# A minibinder at the phenylalanine loop of an ABC transporter subunit

A phenylalanine in a target loop sat at the heart of this site, touched by side chains from two helices of an 83-residue minibinder. The target was the ATP-binding protein of an ABC transporter from Lactobacillales.

Target sequence: MNKEPLVQVTHADKVFQSRNWRGQTTQVHAVNDISLTIYKGETLGLVGESGSGKTTLGRGILQLEPFTSGQVLFNGIDLQHATASQKHTLSQEMQIIFQDPYSALNPQMTALELVMEPLFRESKASAKEKALALLTTVGISGADVHKYPKAFSGGQRQRIGIARAVVGQPKFILCDEPTSALDVSIQAQIMALLVRLQKEYALSYLFISHDLSVIRHISDRIAVMYQGQLVELAPTNDLFEHPQHAYTKKLLAAAPIADPKLARQQLQQPIHQEPIQLTTDFQWQEVRPNHFVRSDHHVS

Starting binder: MRRRRLNLELTPEEAQDILNYFRFFSDSPEQDRVVDRVEREGPTRENLNEVLDVFDDRQVANDFWTVFLLVRGRELVEEFLRQ

This is the structural model for those sequences.
Amino acid sequence: MNKEPLVQVTHADKVFQSRNWRGQTTQVHAVNDISLTIYKGETLGLVGESGSGKTTLGRGILQLEPFTSGQVLFNGIDLQHATASQKHTLSQEMQIIFQDPYSALNPQMTALELVMEPLFRESKASAKEKALALLTTVGISGADVHKYPKAFSGGQRQRIGIARAVVGQPKFILCDEPTSALDVSIQAQIMALLVRLQKEYALSYLFISHDLSVIRHISDRIAVMYQGQLVELAPTNDLFEHPQHAYTKKLLAAAPIADPKLARQQLQQPIHQEPIQLTTDFQWQEVRPNHFVRSDHHVS
Amino acid sequence: MRRRRLNLELTPEEAQDILNYFRFFSDSPEQDRVVDRVEREGPTRENLNEVLDVFDDRQVANDFWTVFLLVRGRELVEEFLRQ
């Protein structure tokens, strides 16, 4: 009901220089004029095919790969014009959960040390107390806290990585395909853990995935990216039940659907066969409450 | 790698964060002694490089990049890595 902005992105662009194997340089417009808002306590799902710019957008918000142009406000503060002291404080408010927990965790630290590490500004006694409590919450306790990453399953390593991201009590976490390296049953457990932690610590998520079933489970709203641009943004149920953009319909048609009602709707919808082309002349229309879709004008 | 040097101007907060990180992971009397001295002097670019000399453990240094990236952002980390 009360929607308070946490992250506000306005006209963000990110352009890279890309070189083919013949040495020719081209520009890749990885994020192309994106504006969006993430609200406090919300999970915004971000979906699209590989190469659609999802990770680049998330990293731009965190200032890990700053945008070429545009604005990012975090809790009302403009990150591009923040002082060094403001940036220092704000960087503690944002965290990332990486896709591959094994490569993200220092193999020579115990689970306890890994979760204590973000609390290096505190005394060891304080950091240990907080880290142990959070490790218990994510299901790692007793002697296991003294084990190194190689002694854990992939799911346990991801739980340690999640605890490491949460222990400093950030306001915002980028979840960059956090379940893609895990089997389906472990994915469900990790998603449930993320939902639980969100409620307990009042976290806001940007959840990046190419897996629509995962996104449906965790997201309050879903933003659909195509070729560096947003094409649709809607509450989760509306996106699945009332997709508007041709790309969104294509994406949903390709996904396995377990819900019999939605599977019947998918089978009854005409398959969109026209090429999906974005133009510079477009409108961003609110077609239902909080449901926005890109409409491109084509010159005939 | 063990010859990495801080070549950047640091704010007092950044310098203290770097010192606190290495204090947190100190596990020898030599490391404790250097960290304690730098803390008494007030951390600067120059004396923090003395801390790096006794923390030539590649694993600690790798985790330092992760923390430093999150504290300061990519531009500062890339400047630091250009050494």

All structures and binding effects described here were predicted by computation, not measured.

The binder's helix 1 lay against that phenylalanine, F120, and also met target H88, E117 and R121. Helix 4 ran from target N106 past F120 toward target L64. Each variant was built on and compared with the best design so far, called the reference. Substitutions always refer to the binder.

## Helix 1 and its neighbors around target F120

The first variant was E13K+Y21R. Binder E13 had rested against target H88, while Y21 had touched target F120 and hydrogen-bonded to E117. The pair was predicted to make the design bind far worse. No reliable complex emerged, though losing an aromatic ring beside F120 was a plausible cost.

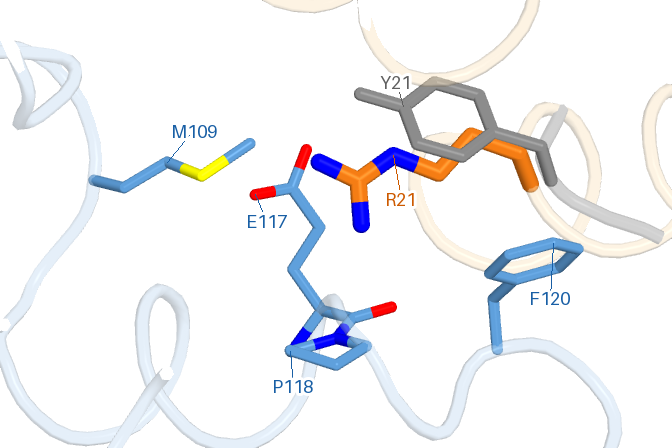
Y21R overlaid on the reference pose, with the old side chain gray, the new one orange, and target residues including E117 and F120 blue. In every panel, a dashed line is a polar contact in that particular model; the text follows the consensus of the predictions, so the two can differ.

F24Y+L69F changed a binder ring nestled among target M116, F120, K124 and A127, and a leucine touching target L64. If tested, the prediction said, it should come out far behind the reference. Its placement was uncertain, but either larger side chain may have been hard to accommodate.

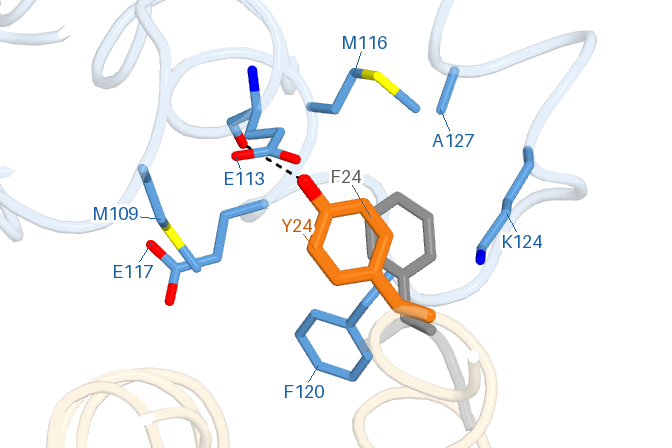
F24Y among target M116, F120, K124 and A127.

In D17Y+T66D, the old D17 had formed a hydrogen bond to target H88 and a salt bridge to R121, while binder T66 had grazed target R164. The pair pushed predicted binding sharply downward. The model could not place this binder with confidence, and removing the charge that paired with R121 was one possible cause.

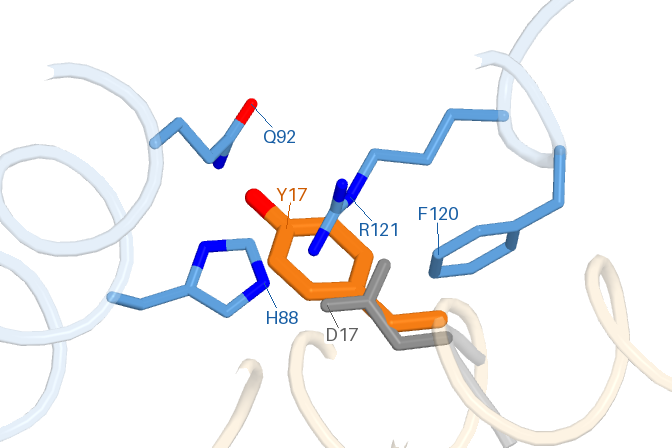
D17Y overlaid on the reference pose, near target H88, F120 and R121.

Next evaluated was F25Y+G73Y, where binder F25 had contacted target M109 and E117, and loop residue G73 had brushed target Q63. This binder was predicted to bind more weakly than the reference. Without a dependable structure, contacts could not explain why.

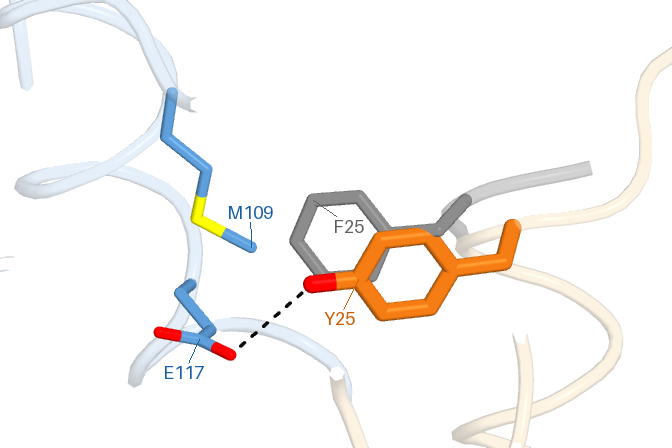
F25Y beside target M109 and E117.

F24R+D63E replaced the ring beside target M116 and F120 and lengthened an acid that had hydrogen-bonded to target N106, close to E117. In simulations, it bound far less favorably than the reference. Its position was unresolved, but arginine probably suited the nonpolar contacts poorly, and glutamate retained a negative charge near the target's own.

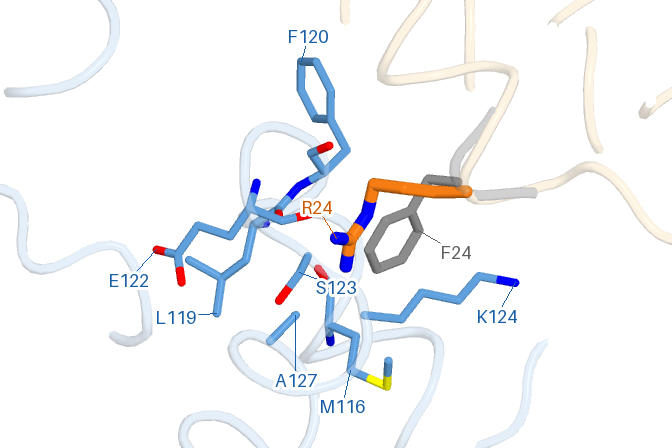
F24R overlaid on the reference pose, among target M116, F120 and K124.

D17M+Q59T altered the binder's partner for target H88 and R121, along with a glutamine that had touched target Q108 and made a backbone hydrogen bond with N106. The prediction marked it as binding worse. No trustworthy arrangement was found, and methionine's inability to form a salt bridge may have contributed.

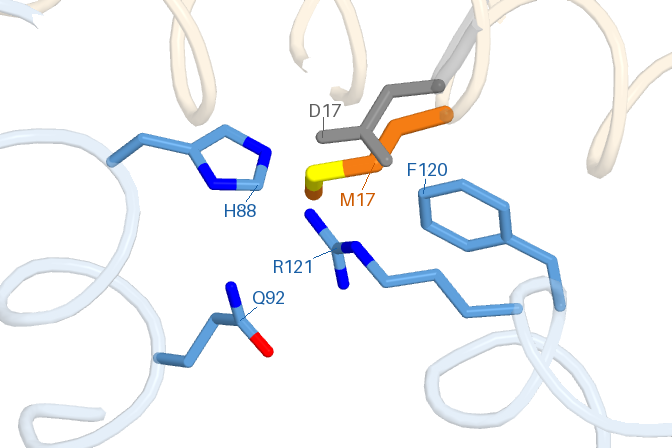
D17M overlaid on the reference pose, near target H88, F120 and R121.

## Helices 4 and 1 on either side of target E117

In N62S+D63L, binder N62 had lacked a steady contact, while D63 had hydrogen-bonded to target N106 near the like-charged E117. If tested, this variant was expected to finish far ahead of the reference, and it became the new one. Binder S62 now touched N106 and hydrogen-bonded to E117, which L63 only grazed. Further along, binder L69 reached target F98 and binder L70 reached target L62, although binder R74 neared the positive target R59. Trading repulsion at E117 for a hydrogen bond was a likely reason, but neither substitution was isolated.

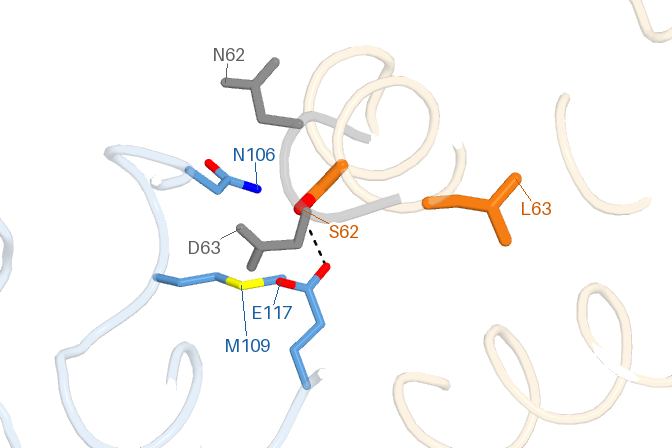
N62S+D63L near target N106, M109 and E117, with the earlier binder overlaid on the variant's pose.

D17F+R74E changed the aspartate bridging to target R121 and an arginine that lay near target R59, sharing a backbone hydrogen bond with target L64. Together they drove computed binding steeply downward. The complex could not be modelled reliably. Any benefit from an acid near R59 may have been outweighed by losing the polar contacts of D17.

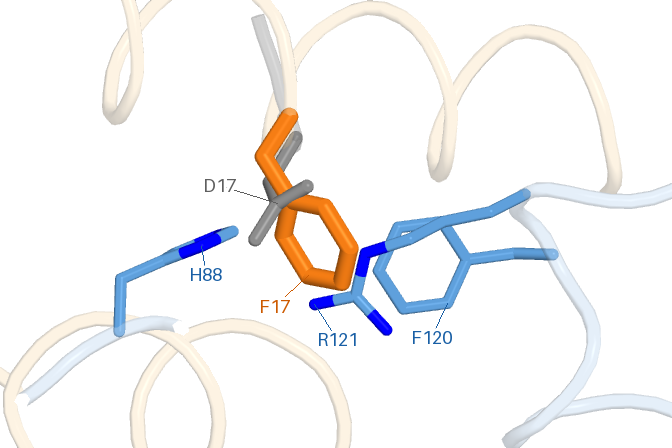
D17F overlaid on the reference pose, near target H88, F120 and R121.

F24M+S62Q was evaluated next, replacing the ring among target M116, F120, K124 and A127 and the serine bonded to target E117. Its predicted binding was far weaker than the reference's. The binder shifted: M24 touched target M116, L119 and F120, while Q62 made only glancing contacts. Binder F25 gained target E113, but binder T66, V67 and L69 lost their respective contacts with target R164, F120 and L64. The more flexible replacements perhaps seated the helices less well.

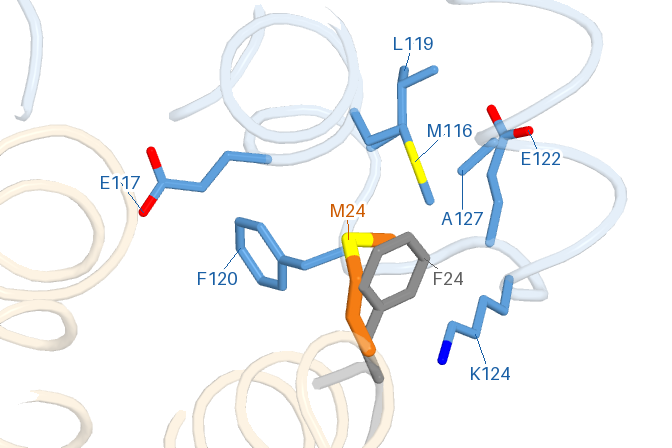
F24M among target M116, L119, F120 and A127.

## The ends of helix 4, toward target L64 and Q108

In W65R+L70F, binder W65 had skimmed target S103, and binder L70 had nestled against target L62, L64, S91 and Q95. In simulations, the variant bound about as favorably as the reference, which was retained. Binder F70 added target M94 and I96, while R65 had no steady partner. Binder S62 switched its hydrogen bond from target E117 to N106, and binder L69 lost target F98, so gains and losses may have cancelled.

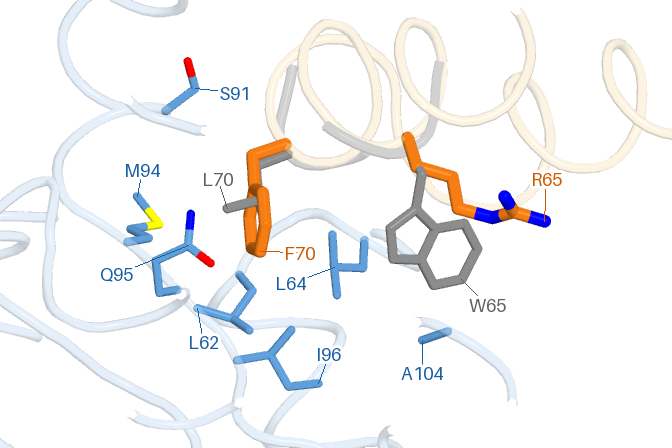
W65R+L70F, with target residues including L62, L64, M94 and I96.

Q59H+G73V changed two lightly engaged residues, the first near target N106, M109 and E117, the second near target Q63 and L64. The pair made modelled binding far worse. Binder H59 met M109 and V73 met L64, but binder L70 lost its contact with L64, and R74 lost its backbone hydrogen bond there. Valine may have distorted a loop that relied on glycine's flexibility, though the histidine could also have contributed.

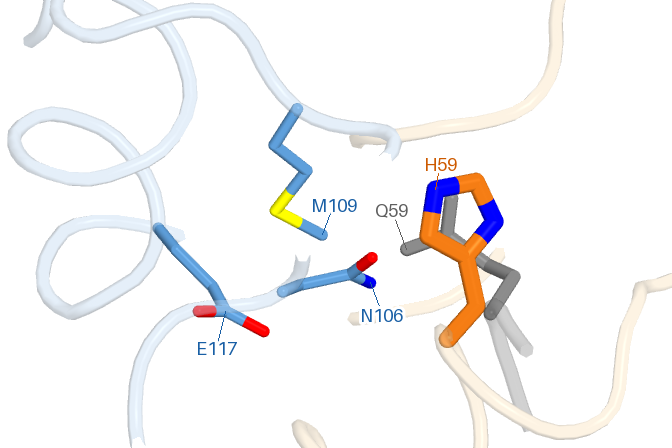
Q59H beside target N106, M109 and E117.

In N20S+D56P, binder N20 had leaned on target F120, and D56, in the loop before helix 4, had brushed target Q108. The pair pushed predicted binding upward and joined the reference. S20 still touched F120 and P56 had no lasting contact, so the contacts did not explain the gain. Proline may have stiffened the loop.

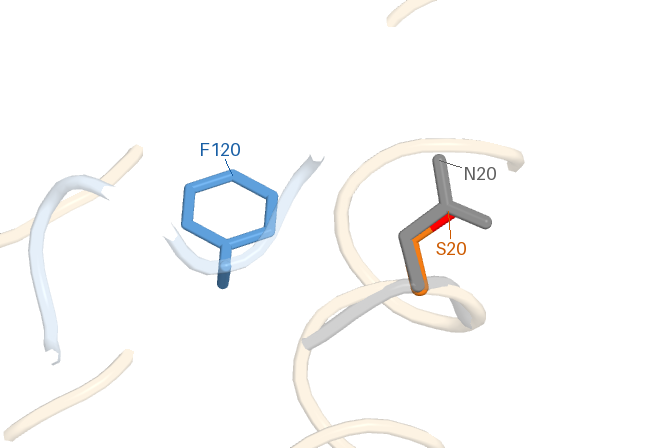
N20S beside target F120.

## The face of target F120 and its flanks

S20L+L63I changed the serine against target F120 and the leucine grazing target E117. If tested, it was expected to fall behind the reference. Binder L20 kept the F120 contact, I63 had no steady partner, and binder Q59 and L70 gained target M109 and M94, respectively. Extra bulk at position 20 or isoleucine's weaker preference for helices might have offset those gains.

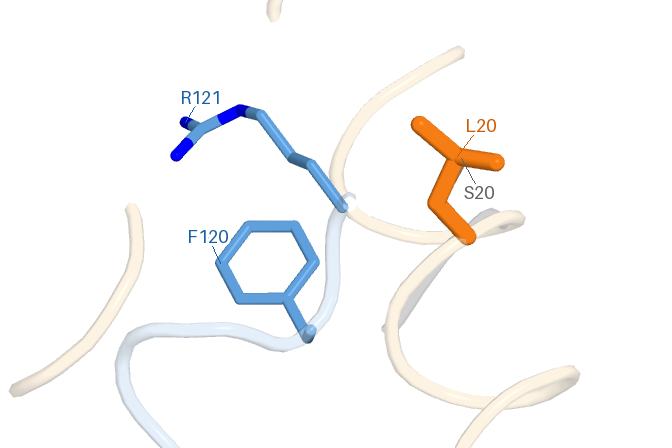
S20L beside target F120 and R121.

S20N+W65R restored asparagine against target F120 and replaced a tryptophan that now lacked a steady contact. On evaluation, predicted binding was about as strong as that of the reference, which stayed. N20 touched F120, R65 remained unengaged, and binder R58 lost target N106. This suggested that D56P had mattered more than N20S, although W65R kept the comparison from being clean.

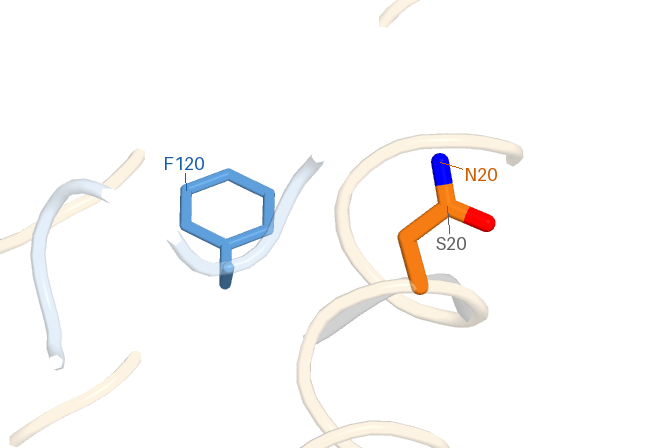
S20N beside target F120.

D17L+R74K altered the aspartate bonded to target H88 and R121 and the arginine whose backbone paired with target L64. In simulations, it bound far less favorably than the reference. Binder K74 preserved the backbone bond and the positive charge, whereas L17 touched target H88, F120 and R121 without a hydrogen bond or salt bridge. Those missing polar interactions seemed the likelier cause.

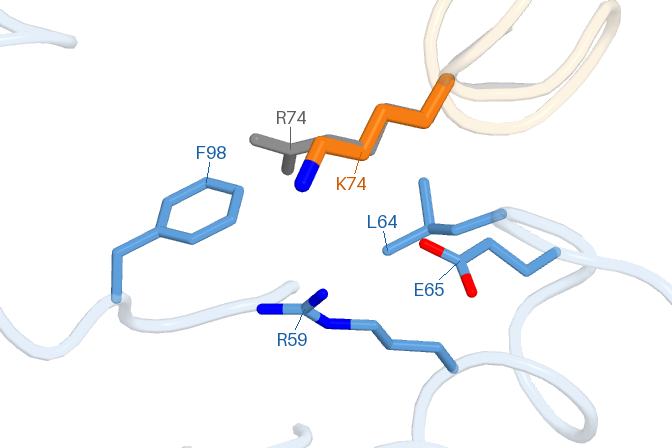
R74K near target R59, L64, E65 and F98.

In S62D+V67K, binder S62 had only lightly touched target N106, M109 and E117 in this reference, while V67 had rested on target F120. The pair was predicted to make binding far worse. D62 hydrogen-bonded to N106 and K67 still met F120, but binder R58 lost target P107 and Q108. An acid near E117 and a charge against the phenylalanine ring were both plausible penalties.

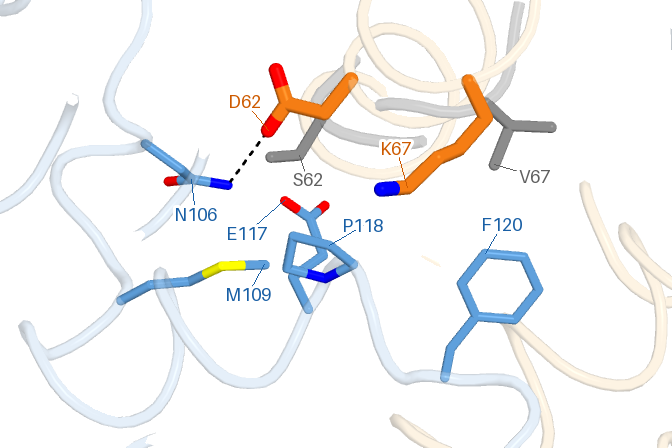
S62D+V67K near target N106, E117 and F120.

## The whole interface

The best design overall carried N20S+D56P+N62S+D63L. It had a confidently modelled interface and was predicted to bind far better than the start.

Final binder: MRRRRLNLELTPEEAQDILSYFRFFSDSPEQDRVVDRVEREGPTRENLNEVLDVFPDRQVASLFWTVFLLVRGRELVEEFLRQ

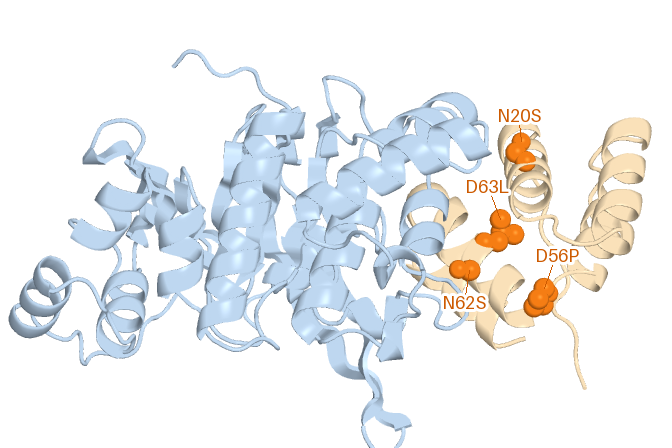
The final complex, with the target pale blue, the binder pale orange, and side chains that differ from the start as orange spheres.

Because substitutions came in pairs, preferences at single positions remained inferences. On helix 1, the predictions favored aspartate at position 17 for target H88 and R121, with aromatic Y21, F24 and F25 along target M109, M116, E117 and F120. Every variant replacing D17 or F24 fell behind. Position 20 accepted a small polar residue, serine or asparagine.

Around helix 4, they favored proline at 56 and uncharged residues at 62 and 63, with binder T66 hydrogen-bonding to target E117 and R164. Nonpolar V67 covered target F120, while binder L69, L70 and the backbone of R74 held target L64. They argued against acids near target E117, positive charges against target F120, and bulky replacements for binder G73.